Engineer: The target is an ArsR/SmtB family transcription factor from Glutamicibacter.

Target sequence: MTQGNNGAEMQFLASDELEMASGILGTLSDPMRLQMLWALCQGECTLSDLAQQCGVSTNVASQLMTRLRTAGVLRSHKDGRHVIYELHDDQLRDFIESVVDMARRRLRMELDDAS

Starting minibinder: NILEVIIAGLKAYMDYLFDKIDNILANMAEGDEEALDIIASIEDEHIKTKKKYFYYRRALREYRESQ

Computed backbone of the complex, before any changes:
């Protein structure tokens, strides 16, 4: 412990926290999975809706949804014979929207610099 | 120690469950609802196993901090 502790004290994540947080970020970094999460920010969807919207087969969409669901970023339930997907919680929705907003602002800055 | 063995076993089981899902996806017809139901059941087991995995990861961290 340092004396004179007026500066910021650095803290590291515990190893389990780091593994969980990095797993979530790694899951979100795939462009196709991010596109599906963005669709889910706007409301729950069926598997076929997500597949059609992203231009992939339902088997490819299922593979992507497996990774998202097992990472804890979305959940599913049945409505009759259809599986309905939704974001796990509003905290995740807010995070995805913030990332998209940041990307949009950064792209605007790039266009301004190019002129 | 025993916590490390449990954690490794849970990790291997989760990997096995993903391999099982991949095999089903590779062999199923497009839109096969029965296969998708089986995949969903395996996903449920993976989710449950992941909760156990992180429970024991935390237990191991606390054990090491107490030594």
């Amino acid at each position: 412990m340092t004396q004179g502790n007026n500066g910021a004290e650095m803290q590291f994540l515990a190893s389990d926290e780091l593994e969980m947080a990095s797993g979530i970020l790694g899951t979100l970094s795939d462009p196709m999975r991010l596109q599906m999460l963005w669709a889910l920010c706007q409301g729950e969807c069926t598997l076929s809706d997500l597949a059609q919207q992203c231009g992939v087969s339902t088997n490819v969409a299922s593979q992507l949804m497996t990774r998202l669901r097992t990472a804890g970023v979305l959940r599913s339930h049945k409505d009759g014979r259809h599986v309905i997907y939704e974001l796990h919680d509003d905290q995740l929705r807010d995070f995805i929207e913030s990332v998209v907003d940041m990307a949009r602002r950064r792209l605007r800055m790039e266009l301004d610099d190019a002129s | 120690n025993i916590l490390e063995v449990i954690i490794a076993g849970l990790k291997a089981y989760m990997d096995y469950l993903f391999d099982k899902i991949d095999n089903i996806l590779a062999n199923m017809a497009e839109g096969d609802e029965e296969a998708l139901d089986i995949i969903a059941s395996i996903e449920d087991e993976h989710i449950k196993t992941k909760k156990k995995y992180f429970y024991y990861r935390r237990a191991l961290r606390e054990y090491r901090e107490s030594q």

Analyst: The structures and binding changes we discuss are all computed, and none is measured.

Engineer: What happens when the binder gets F18Q and E43D?

Analyst: Predicted binding is much weaker, and the mutant has no reliable docked position. In the starting design, F18 on the first helix rests against the target's T66, R67 and T70. E43, on the second, packs in the same area, hydrogen bonds to T66 and forms a salt bridge with R69. Aspartate keeps the charge but shortens the reach, while glutamine replaces a hydrophobic ring with a polar group. Either could be responsible.

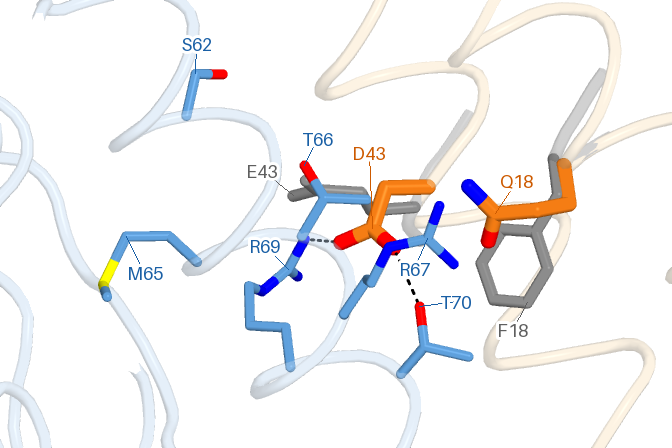
E43D and F18Q near the target's T66, R67, R69 and T70, with old side chains gray, new ones orange and target residues blue. In every panel, a dashed line is a polar contact in that particular model; some don't hold up in repeat predictions, and the text doesn't count them.

Engineer: How about G31D with E43A?

Analyst: That pair is predicted to impair binding severely. D31, in the loop between the binder's helices, gains a hydrogen bond to the target's T58. But alanine has no carboxylate for T66 or R69 and only grazes them, which probably outweighs the gain.

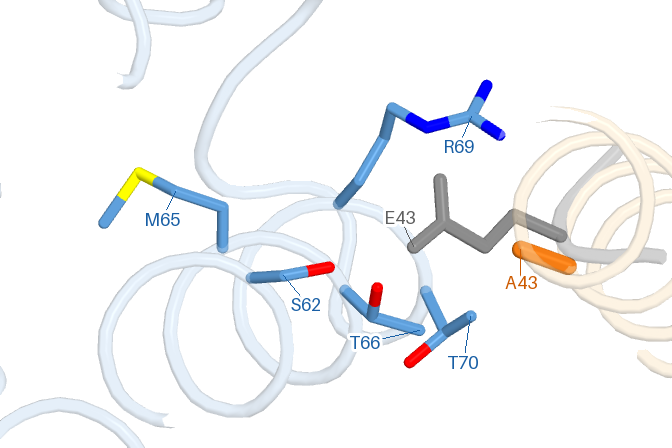
E43A beside the target's T66, R69 and T70.

Engineer: And E43L alone?

Analyst: Predicted binding is again far weaker, with no dependable pose, and here a single mutation is responsible. Leucine offers bulk but can make neither the hydrogen bond nor the salt bridge, so this site seems to need glutamate's polar end. The starting design remains the current lead.

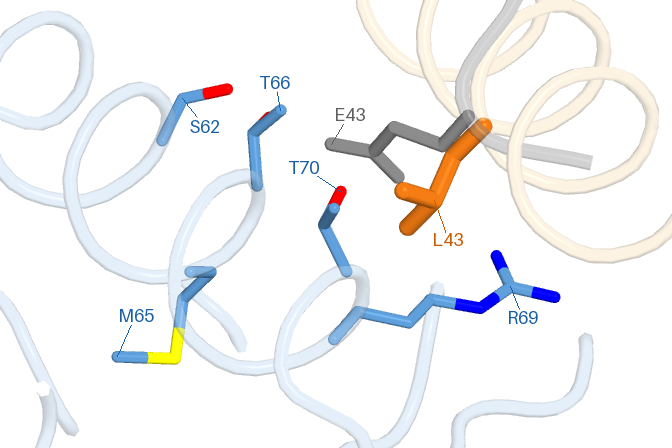
E43L with the target's T66, R69 and T70.

Engineer: What do E30F and I47G do?

Analyst: They weaken predicted binding greatly, leaving the docking uncertain. The binder's loop residue E30 lies against the target's S57 and T58, hydrogen bonding to T58's side chain and backbone, which phenylalanine cannot do. On the second helix, glycine removes the side chain that I47 lays on R69 and T70, and may loosen the helix too. The two effects can't be separated.

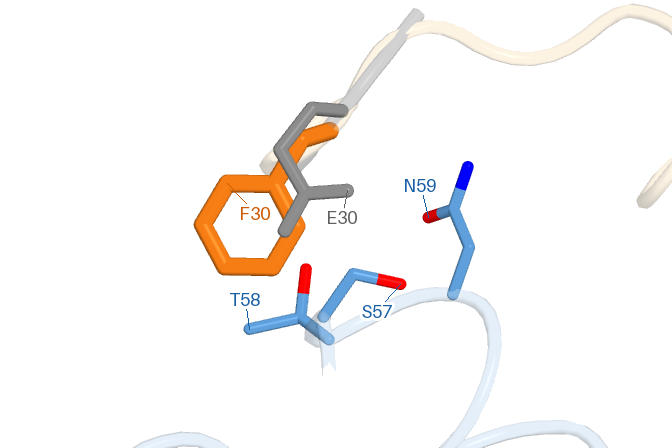
E30F, overlaid on the earlier design's pose, near the target's S57, T58 and N59.

Engineer: What about L25Y?

Analyst: Predicted binding is stronger, and this mutant becomes the current lead. L25, on the binder's first helix, simply packs against the target's Q63. Tyrosine packs against both S62 and Q63, and hydrogen bonds to their backbone and to the side chains of S62 and T66. A ring tipped with a hydroxyl seems well suited to this polar stretch of helix. The binder's A29 and E30 also gain hydrogen bonds to N59, though some packing is lost, including the binder's L36 against the target's L47.

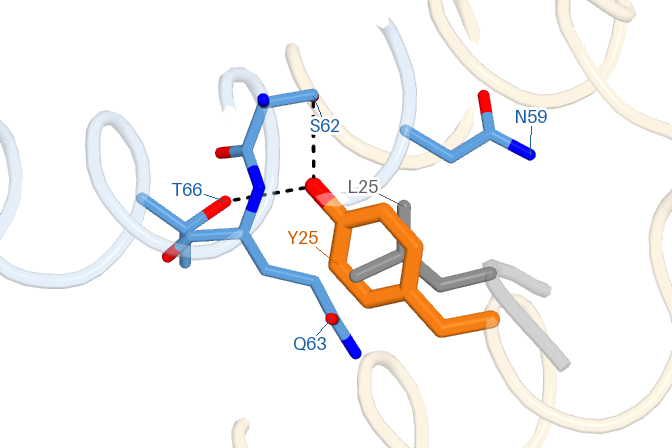
L25Y among the target's N59, S62, Q63 and T66.

Engineer: On that lead, how do E30T and I39Y fare?

Analyst: Binding is predicted to be much weaker, and no pose is trustworthy. The lead's E30 hydrogen bonds to the target's N59 and to the backbone of T58 and N59, and threonine may be too short to do the same. I39, on the second helix, only brushes the target's T66, so a bulky tyrosine might also crowd that spot.

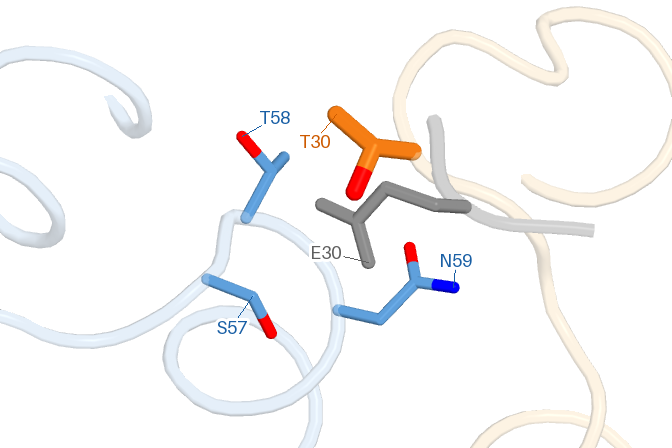
E30T, placed on the earlier design's pose, with the target's S57, T58 and N59.

Engineer: Does I42L change anything?

Analyst: Predicted binding is essentially unchanged. Neither side chain at this position on the second helix keeps contact with the target, and the two are similar in size and hydrophobicity. The lead keeps I42.

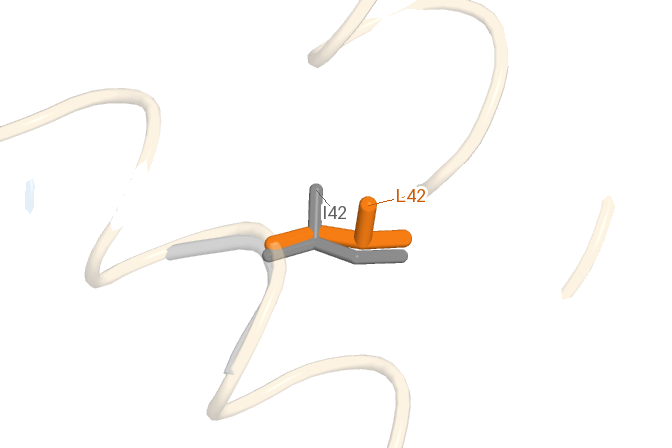
I42L, with no target residue close enough to be drawn.

Engineer: And R57K?

Analyst: It leaves predicted binding about level. The binder's R57, late in the second helix, hydrogen bonds to the target's S15, packs on D16 and pairs with E19. Lysine retains only the salt bridge to E19, which suggests that the positive charge matters more than arginine's extra contacts. The lead stays as it is.

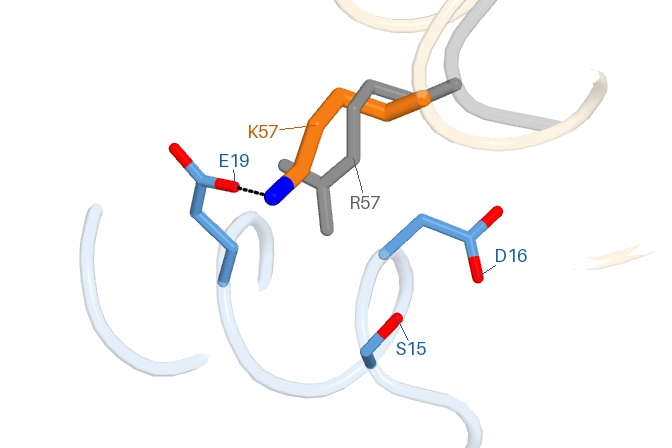
R57K facing the target's S15, D16 and E19.

Engineer: What comes of F18Q together with R61N?

Analyst: These mutations are predicted to impair binding. Glutamine scarcely reaches the target's R67 and T70, where F18 packs. Near the binder's C-terminus, R61 rests on the target's A14 and forms a salt bridge with D16, whereas asparagine manages only a hydrogen bond to D16. Lost packing and lost charge pairing could both contribute.

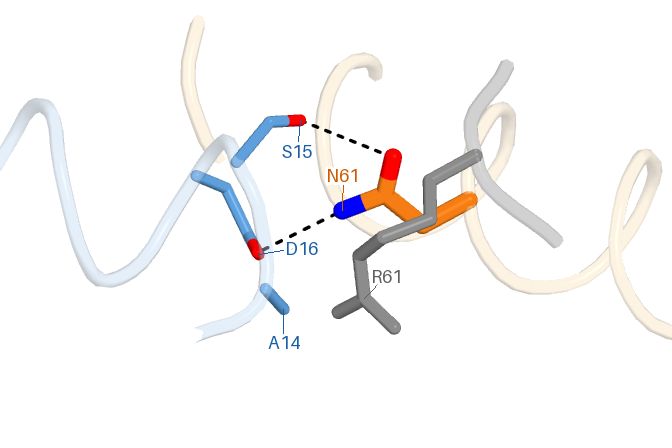
R61N near the target's A14, S15 and D16.

Engineer: How does the mutant with D22L and D44W do?

Analyst: Its predicted binding is far weaker. D44, next to E43 on the binder, also forms a salt bridge with the target's R69, and tryptophan finds no lasting contact in its place. Position 22, on the first helix, has no stable contact before or after. The lost bridge is the visible suspect, though removing either acid could matter beside the target's arginines.

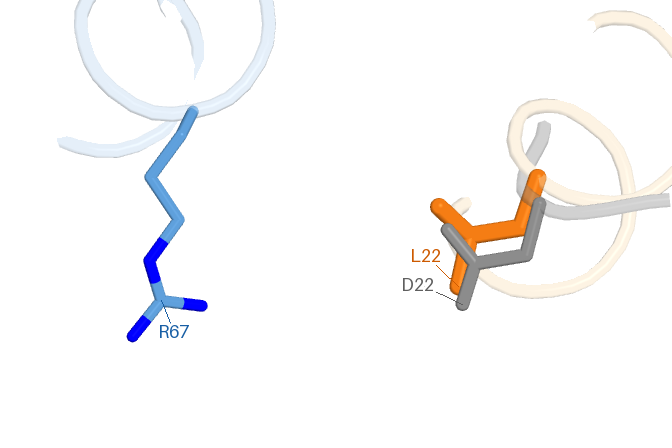
D22L near the target's R67.

Engineer: What about Y25T with L36I?

Analyst: Predicted binding is weaker. Threonine still touches the target's Q63, but tyrosine's hydrogen bonds disappear, as do those from the binder's A29 and E30 to N59. On the second helix, L36 only skims N59 and S62, while isoleucine packs against the target's L47. That apparently doesn't compensate, which fits the earlier gain from tyrosine alone.

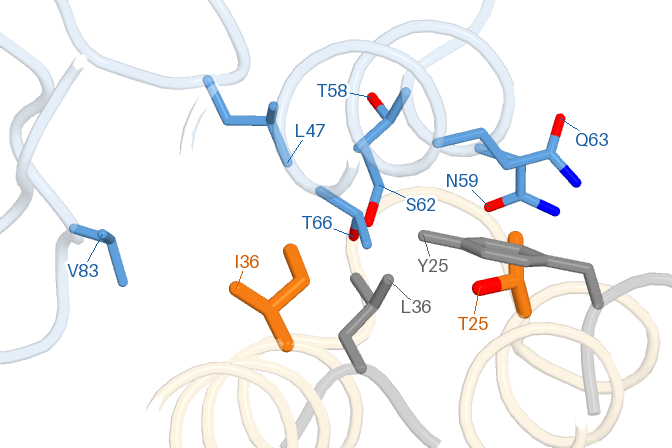
Y25T and L36I with the target's L47, N59, S62, Q63 and T66.

Engineer: And E30P combined with K50V?

Analyst: A large loss of binding is predicted. Proline gives up E30's hold on the target's T58 and N59, and the neighboring A29 and G31 lose their backbone hydrogen bonds to N59, perhaps because proline reshapes the binder's loop. On the second helix, valine cannot replace K50's hydrogen bond to the backbone of the target's T70. Either loss could drive the result.

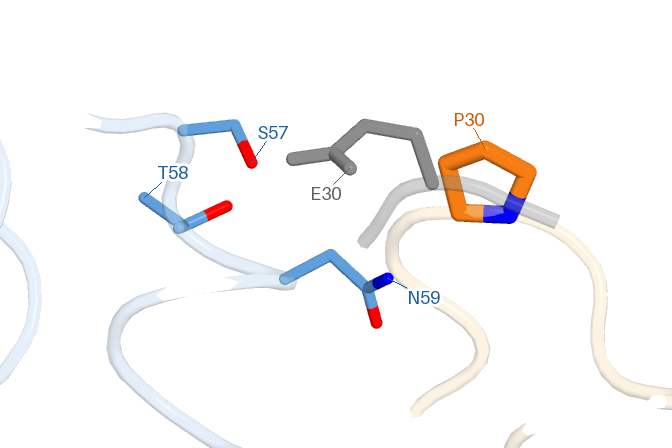
E30P beside the target's S57, T58 and N59.

Engineer: What happens with K50Q and R57F?

Analyst: Predicted binding drops sharply. Glutamine preserves the hydrogen bond to the target's T70 backbone. Phenylalanine packs against S15, D16 and E19, but without arginine's hydrogen bonds or salt bridge. Since lysine is tolerated at the binder's position 57, losing the charge beside these acids is a plausible cause. However, K50Q also removes a charge, and the binder's Y25 and G31 lose hydrogen bonds farther away.

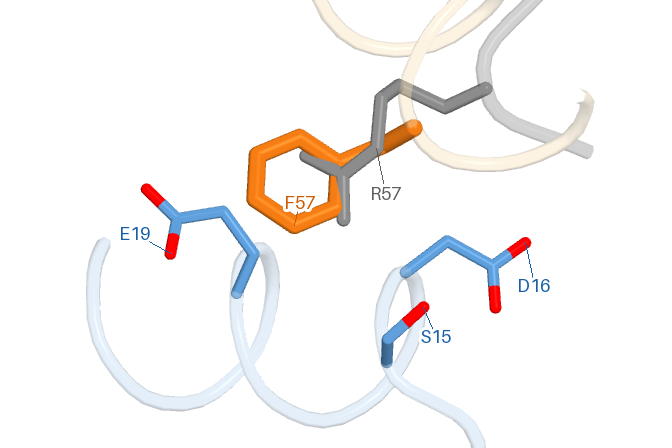
R57F with the target's S15, D16 and E19.

Engineer: How about F18M and A40L?

Analyst: Together they are predicted to improve binding, so both enter the current lead. Methionine stays hydrophobic and keeps the packing on the target's R67 and T70 that glutamine largely loses. On the second helix, A40 just brushes R69, while leucine also reaches lightly toward V83 and Y85 on a target strand. It may fill spare room there, but the contact changes are small and neither mutation can take sole credit.

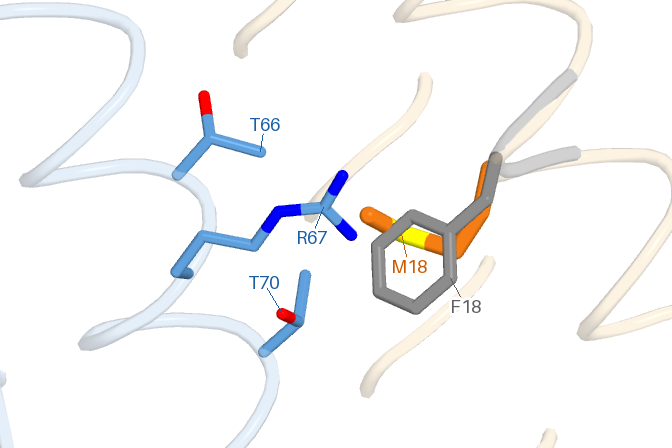
F18M beside the target's T66, R67 and T70.

Engineer: What do V5P and H46Y do?

Analyst: Predicted binding is stronger, and both carry forward into the current lead. Position 5, near the start of the binder's first helix, has no persistent target contact as valine or proline. On the second helix, tyrosine packs against the target's T70, as histidine does. The contacts don't explain the gain.

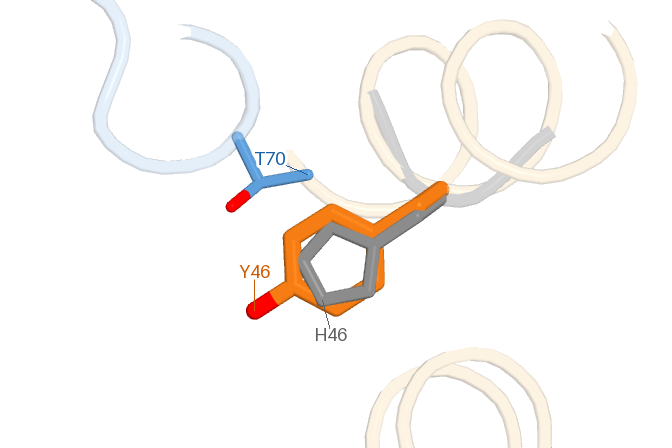
H46Y next to the target's T70.

Engineer: And E43Y with D44Q?

Analyst: They are predicted to weaken binding drastically, and the mutant has no convincing pose. Both acids that pair with the target's R69 become neutral, and tyrosine adds bulk where E43 fits against T66 and T70. This agrees with the other replacements of E43, so the lead keeps both acids.

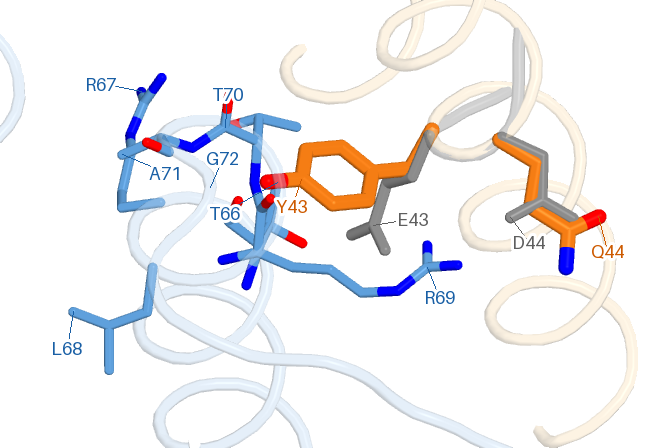
E43Y and D44Q, overlaid on the earlier design's pose, near the target's T66, R69 and T70.

Engineer: Which design is best overall?

Analyst: The one carrying V5P, F18M, L25Y, A40L and H46Y. Its predicted binding is much stronger than the starting design's, and its interface is modelled with confidence.

Final sequence: NILEPIIAGLKAYMDYLMDKIDNIYANMAEGDEEALDIILSIEDEYIKTKKKYFYYRRALREYRESQ

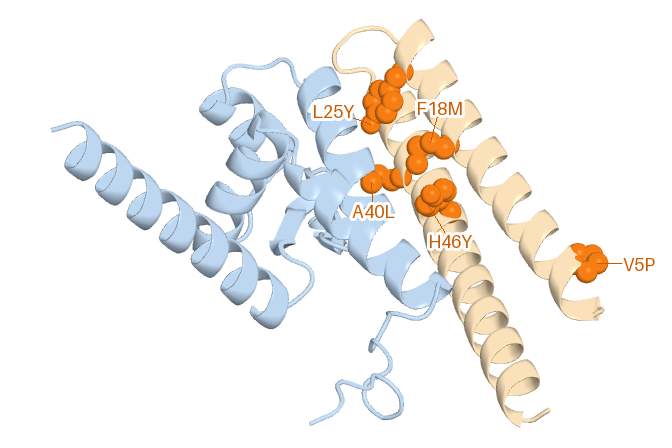
The final complex, with the target pale blue, the binder pale orange and side chains that differ from the start as orange spheres.

Engineer: So what does this target want from a binder?

Analyst: At the center, the predictions favor acids facing the target's R69: glutamate at binder position 43, which also hydrogen bonds to T66, and probably aspartate at 44. They favor tyrosine at 25 for packing and hydrogen bonding along the target's S62, Q63 and T66. Around these, the best design sets the hydrophobic or aromatic M18, I21, L40, Y46 and I47 against the target's T66, R69, T70 and V83, while its K50 hydrogen bonds to the T70 backbone.

At one end, the binder's loop holds the target's S57, T58 and N59 through E30 and neighboring backbone groups. At the other, the target's acidic D16 and E19 appear to want positive partners: arginine or lysine at binder position 57 and arginine at 61, with Y53 and F54 packed alongside.

Above all, the predictions argue against replacing E43. With less certainty, because the mutations come in pairs, they also disfavor replacing E30, putting glutamine at 18, shrinking Y25 or I47, and removing the charges at 44, 50, 57 or 61.